# A nanobody against a bacterial DUF4160 domain-containing protein

Target, a bacterial DUF4160 domain-containing protein: MPVVFEKDGYKFFFYSNDHRPVHVHVRHGDGEAVFDVEDGVELRESQSMKVNELSRAQRLAREHRQLIVEKWYEHLG

Starting nanobody, numbered sequentially along its chain: EVQLVESGGGLVQAGGSLRLSCVASGISISRDTLAWYRQPPGNERDWVATIIRERTEYADSVKGRFTVSRDNAKNTLYLQMNSLEPEDTATYYCWDLTYDIWGQGTLVTVSS

Folding the sequences together gives this model.
Amino acid sequence: MPVVFEKDGYKFFFYSNDHRPVHVHVRHGDGEAVFDVEDGVELRESQSMKVNELSRAQRLAREHRQLIVEKWYEHLG
Amino acid sequence: EVQLVESGGGLVQAGGSLRLSCVASGISISRDTLAWYRQPPGNERDWVATIIRERTEYADSVKGRFTVSRDNAKNTLYLQMNSLEPEDTATYYCWDLTYDIWGQGTLVTVSS
């Protein structure tokens, strides 16, 4: 699974067969989330993440949105 | 044009209540992560509350007194503020984290 970046214990990555819309997976501890990043940064789904973990993950995805989108097209486009 | 517009601020006595509104236009906020922040006079902007999907979290200083909610039919975020104290005096801003959009703020003044 290609890692896009990692910060503050949050690991952002893609799966090999991911489809549009452009999105990124994140893990933190036992928790997981998926953010759609094609138009803004929107929580698609989550499991085992508290609200403060989700908010921090979403802020990190927001801050690195351009990198995520660029890596998406480099890897999966 | 995408905008967030706060309203409902004003002068209120300590112990009173206010409900703030943040009306979105140009986007639907129904699936967005939204937050309230406040900036007391002469201080930095402080986090108040966040709503993500149907889940909410509050700063310790407002827990039990403030409630954030969302009305998707009206495309509006609310902040119900009860048991107001003079230290709640601030300009209150709504923030759409999904699109990184801030409102212009609404002033709340709590008198003793």

All structures and outcomes here were computed by prediction, and none was measured in an experiment.

## Around the target's Arg59, Arg62 and Glu42

Changing the nanobody's tryptophan 95 to glutamate, in CDR3, was strongly favored by the calculation. Trp95 had packed against the target's Arg59, whereas Glu95 formed salt bridges with both Arg59 and Arg62. These arginines lie about a helical turn apart, so a carboxylate between them probably suited the site better than an aromatic ring. The nanobody also gained hydrogen bonds from framework Tyr37 to target Arg59 and from Tyr99 to target Asp39, while its Leu97 reached Arg62. This mutant became the baseline.

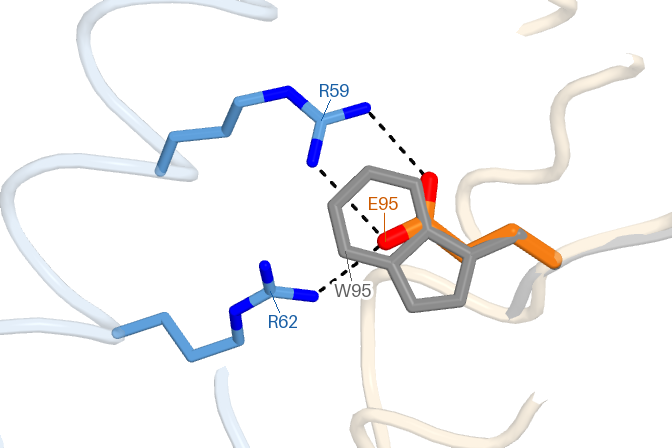
Tryptophan 95 to glutamate beside Arg59 and Arg62, with the old side chain in gray, the new one in orange and target residues in blue. Only one of the repeated predictions is pictured each time, with dashes for its possible hydrogen bonds; the text counts only contacts that most of the models share.

The calculation disfavored aspartate 100 to methionine, also in CDR3. Methionine still lay against the target's Arg62 but could not keep the aspartate's salt bridge, suggesting that charge mattered here beyond simple contact. The nanobody's Leu97 also slipped off target Gln58 and Arg62, and an added hydrogen bond from Thr98 to the backbone of target Val41 did not compensate.

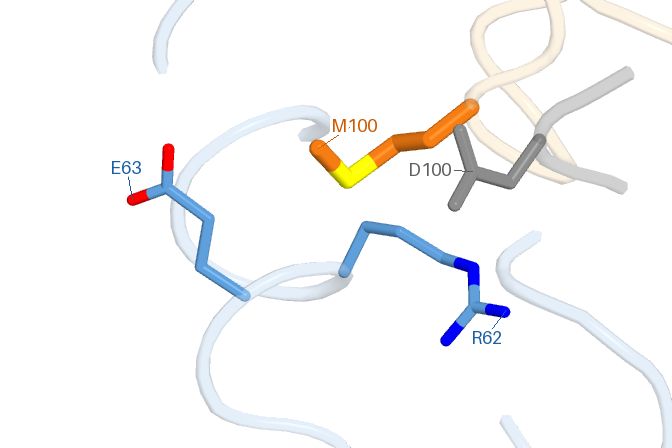
Aspartate 100 to methionine, with target Arg62 and Glu63.

In CDR1, arginine 31 to leucine was heavily disfavored. Arg31 had rested on the target's Glu42, a strand residue, and formed a salt bridge with it. The mutant could not be placed reliably on the target, plausibly because a hydrophobic side chain offered that carboxylate no partner.

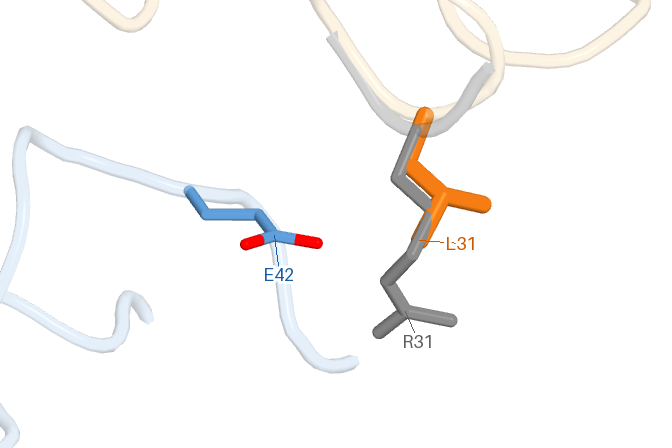
Arginine 31 to leucine, with target Glu42.

## Along CDR3

Threonine 98 to lysine left the calculation essentially indifferent. Thr98 had made a backbone-to-backbone hydrogen bond with target Val41, touched Glu42 and hydrogen-bonded to Gln58. Lysine kept the backbone bond, stretched along target Asp39 to Glu42 and formed a salt bridge with Glu42. However, the Gln58 bond disappeared, as did the packing of nanobody Leu97 on target Arg62. Gains and losses seemed to cancel, and the baseline kept threonine.

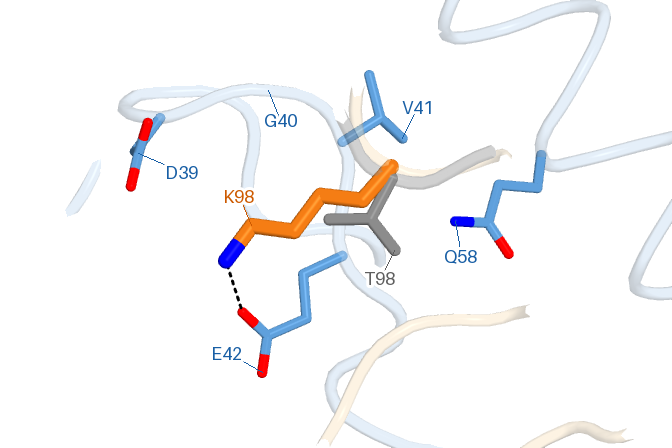
Threonine 98 to lysine, with target Asp39, Gly40, Val41, Glu42 and Gln58.

Next door, leucine 97 to glycine was strongly disfavored. The backbone hydrogen bond to target Arg62 survived, but the leucine's packing on Gln58, Arg59 and Arg62 was gone. The nanobody's Glu95 lost its salt bridges too. The leucine may therefore have both covered the helix and steadied the loop, which a flexible glycine would do poorly.

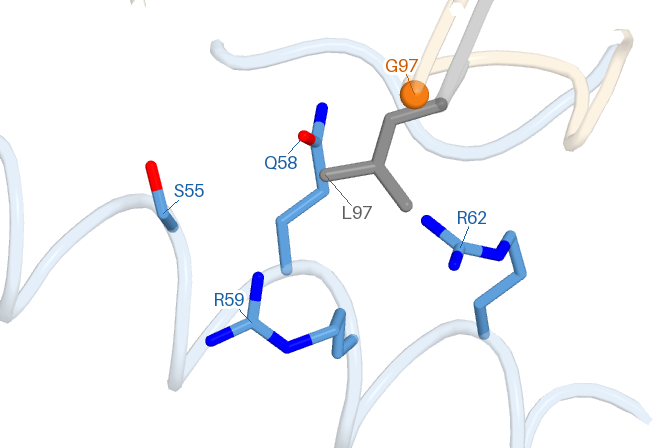
Leucine 97 to glycine, with target Ser55, Gln58, Arg59 and Arg62.

Aspartate 96 to phenylalanine was disfavored by the calculation. Asp96 had only grazed the target's Arg62, and phenylalanine found no consistent partner. The effect appeared indirect: the nanobody's Ile52, Leu97 and Thr98 lost contacts with target Leu43, Arg62 and Gln58, respectively, and its Asp32 came near the like-charged target Glu42. A residue with little contact of its own may still help position its neighbors.

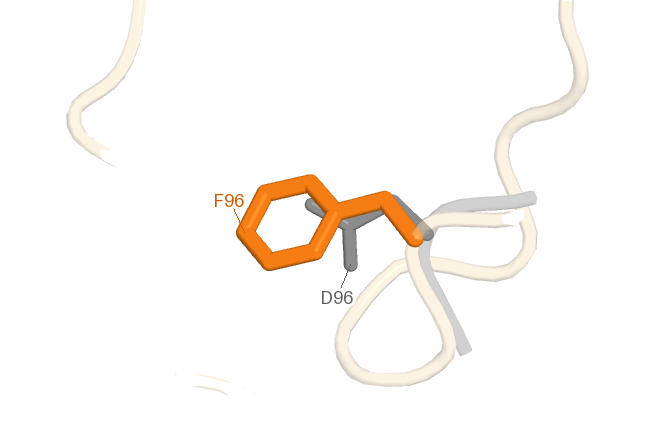
Aspartate 96 to phenylalanine, with no target residue near enough to be drawn.

## The target's helix, from Val51 to Arg62

Isoleucine 52 to phenylalanine, in CDR2, was sharply disfavored. Ile52 had nestled against a hydrophobic patch formed by the target's Leu43, Val51 and Leu54, and the mutant yielded no trustworthy complex. Phenylalanine is also hydrophobic, so the likely trouble was the size and shape of its rigid ring.

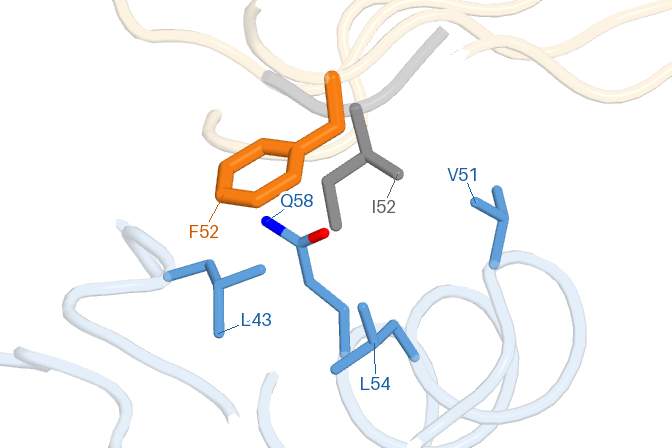
Isoleucine 52 to phenylalanine, with target Leu43, Val51, Leu54 and Gln58.

The calculation favored threonine 33 to serine, in CDR1. Serine kept the hydrogen bond to target Gln58 while giving up the threonine's packing on it. The nanobody's Ile52 traded target Leu43 for Ser55, and its Leu97 stopped packing on Gln58 and Arg62. These contacts did not clearly explain the gain, although removing a methyl group may have eased a tight fit. Ser33 joined Glu95 in the baseline.

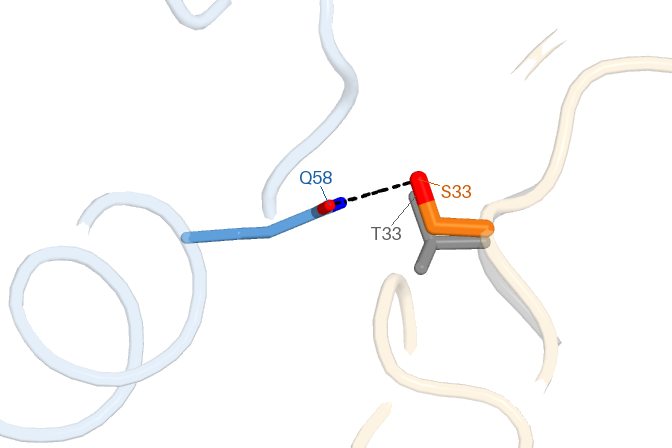
Threonine 33 to serine, with target Gln58.

Back in CDR3, glutamate 95 to glutamine was strongly disfavored. Glutamine has nearly the same shape but no charge, so it could not reproduce the salt bridges to target Arg59 and Arg62, and the predicted binding mode became uncertain. Together with the earlier gain over tryptophan, this pointed to negative charge as the valuable feature at position 95.

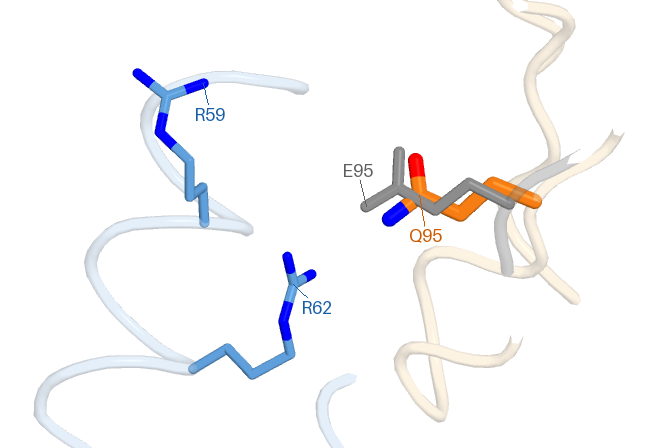
Glutamate 95 to glutamine, with target Arg59 and Arg62.

Glutamate 57 to tyrosine, in CDR2, was disfavored by a wide margin. Glu57 had packed on target Val51 and hydrogen-bonded to the backbone of Asn52, at the start of the helix. With tyrosine, no dependable pose emerged. The exposed backbone NH groups at the start of a helix often welcome a carboxylate, and a bulky neutral ring was probably a poor replacement.

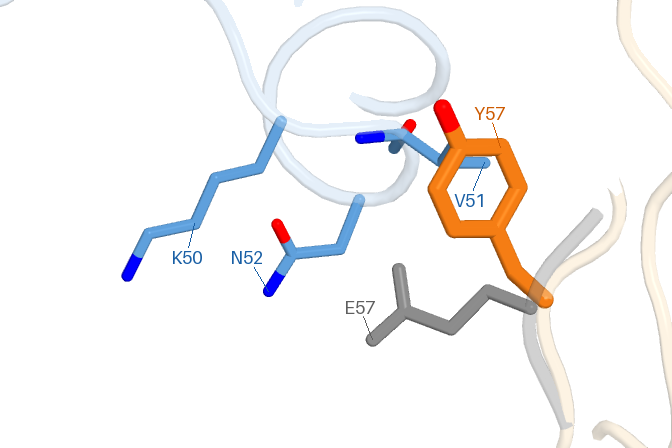
Glutamate 57 to tyrosine, overlaid on the baseline's pose, with target Lys50, Val51 and Asn52.

At the same position, glutamate 57 to arginine was also heavily disfavored. The Val51 and Asn52 contacts again gave way to an unreliable complex. This substitution added length and reversed the charge near the target's Lys50, so either crowding or repulsion could have been responsible.

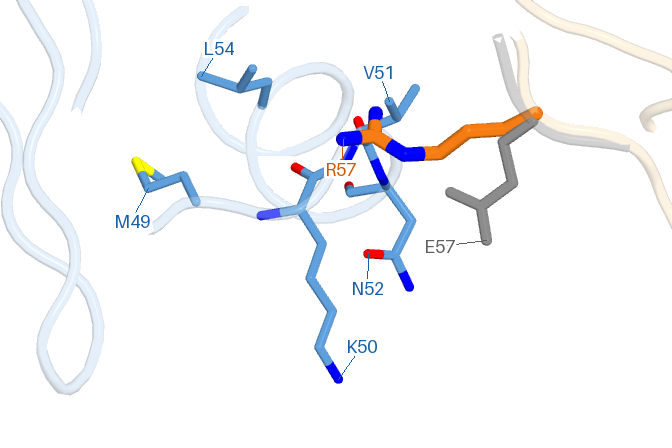
Glutamate 57 to arginine, overlaid on the baseline's pose, with target Met49, Lys50, Val51, Asn52 and Leu54.

## Where CDR1 and CDR3 met the target's Gln58

Serine 33 to glutamine was strongly disfavored by the calculation. Ser33 had hydrogen-bonded to target Gln58, and although glutamine can make such bonds too, the mutant had no convincing placement. Polarity alone was apparently insufficient when the polar group sat on a longer arm.

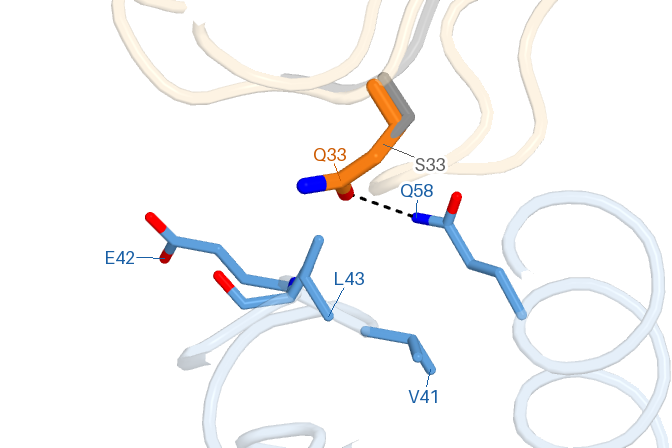
Serine 33 to glutamine, with target Val41, Glu42, Leu43 and Gln58.

The calculation disfavored serine 33 to tyrosine just as plainly, again by a large margin. Tyrosine offered a hydroxyl for target Gln58, but at the far end of a ring, and the complex could not be modelled with confidence. Serine ahead of threonine, with glutamine and tyrosine far behind, suggested that this position had very little room.

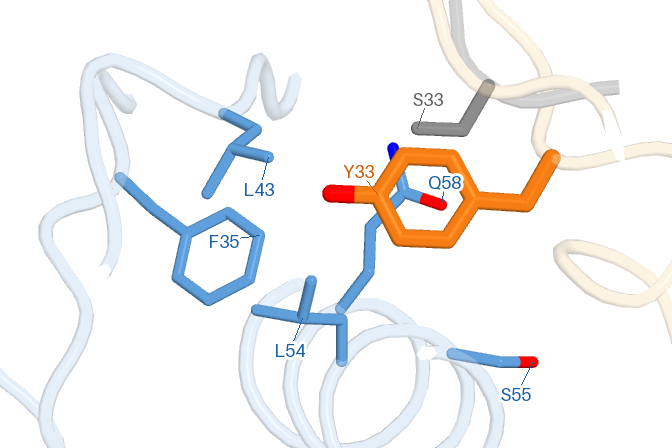
Serine 33 to tyrosine, with target Phe35, Leu43, Leu54, Ser55 and Gln58.

In CDR3, threonine 98 to leucine was sharply disfavored. Leucine had no side-chain group to replace the hydrogen bond to target Gln58, and no reliable pose remained. Lysine had lost that bond at no net cost, but it had paired with target Glu42 instead. The position thus seemed to need a polar interaction of some kind.

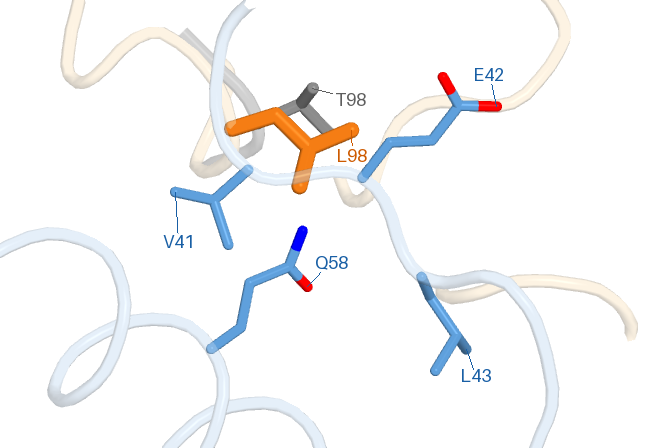
Threonine 98 to leucine, overlaid on the baseline's pose, with target Val41, Glu42, Leu43 and Gln58.

Leucine 97 to methionine was disfavored, though less severely than glycine had been. In this baseline, Leu97 packed on target Ser55 and Arg59, and its backbone hydrogen-bonded to Arg62. Methionine retained only the Ser55 contact. Branched leucine may have seated the loop better than a flexible, unbranched chain.

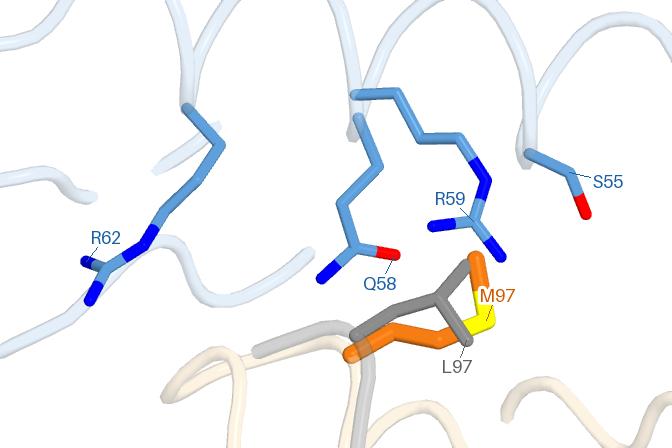
Leucine 97 to methionine, with target Ser55, Gln58, Arg59 and Arg62.

## Beside the target's Val51 and Val41

Glutamate 57 to aspartate, in CDR2, was favored by the calculation. Aspartate still packed on target Val51 but lost the hydrogen bond to the Asn52 backbone, so the contacts did not account for the improvement. Given the tyrosine and arginine results, a compact negative side chain may simply have suited this end of the helix. Asp57 entered the baseline.

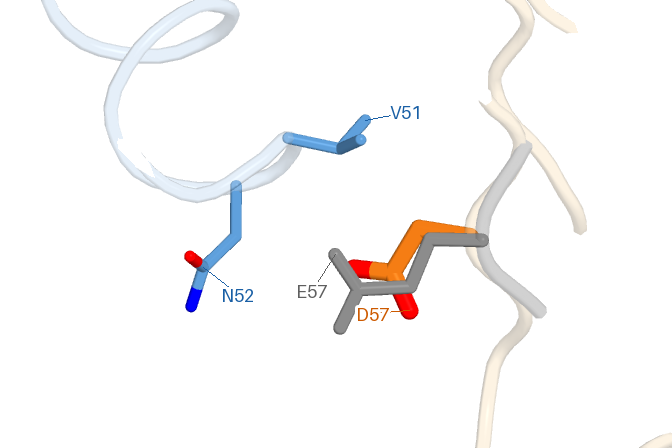
Glutamate 57 to aspartate, with target Val51 and Asn52.

The calculation favored threonine 98 to asparagine, in CDR3. Asparagine preserved the backbone bond with target Val41 and the hydrogen bond to Gln58, while its packing moved from Glu42 to Val41. Unlike lysine or leucine, it appeared to maintain the link between the target's loop and helix, perhaps with a better fit than threonine. The substitution was kept.

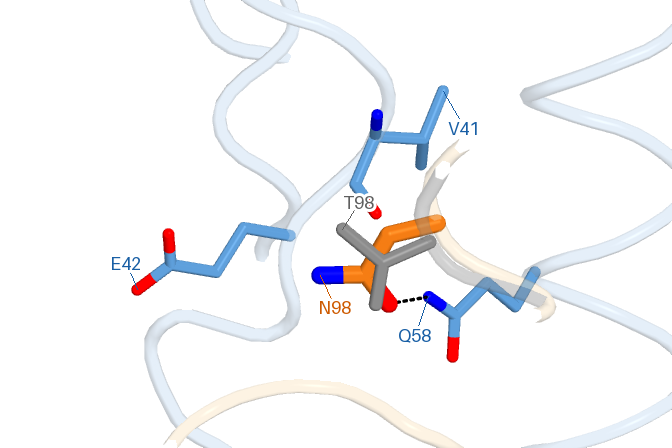
Threonine 98 to asparagine, with target Val41, Glu42 and Gln58.

## The interface as a whole

The best design carried Ser33, Asp57, Glu95 and Asn98. The calculation favored it strongly over the starting nanobody and modelled its interface with confidence.

Final nanobody: EVQLVESGGGLVQAGGSLRLSCVASGISISRDSLAWYRQPPGNERDWVATIIRERTDYADSVKGRFTVSRDNAKNTLYLQMNSLEPEDTATYYCEDLNYDIWGQGTLVTVSS

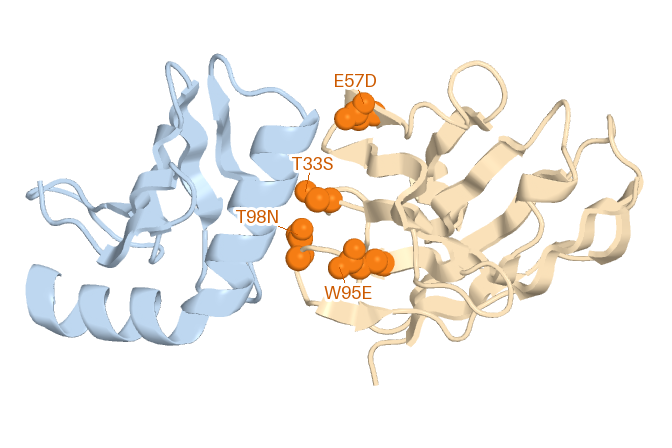
The final complex, with the target in pale blue, the nanobody in pale orange and the side chains that differ from the start as orange spheres.

The predictions favored a binder that matched this target's charges: Glu95 and Asp100 against the target's Arg59 and Arg62, and Arg31 against its Glu42. Around target Gln58, they favored compact hydrogen-bonding side chains, serine at 33 and asparagine at 98, with the backbone of 98 paired to target Val41. Along the helix, they preferred branched aliphatic residues, Ile52 on target Val51, Leu54 and Ser55 and Leu97 on Ser55, with a short acid at 57 beside Val51. The nanobody's Tyr37, Arg53, Arg55 and Tyr99 added hydrogen bonds but were never varied, so their importance remained untested.

For predicted binding, the changes to avoid were removing the charge at 31, 95 or 100, adding bulk at 33, 52, 57 or 96, putting glycine or methionine at 97, and placing a hydrophobic side chain at 98.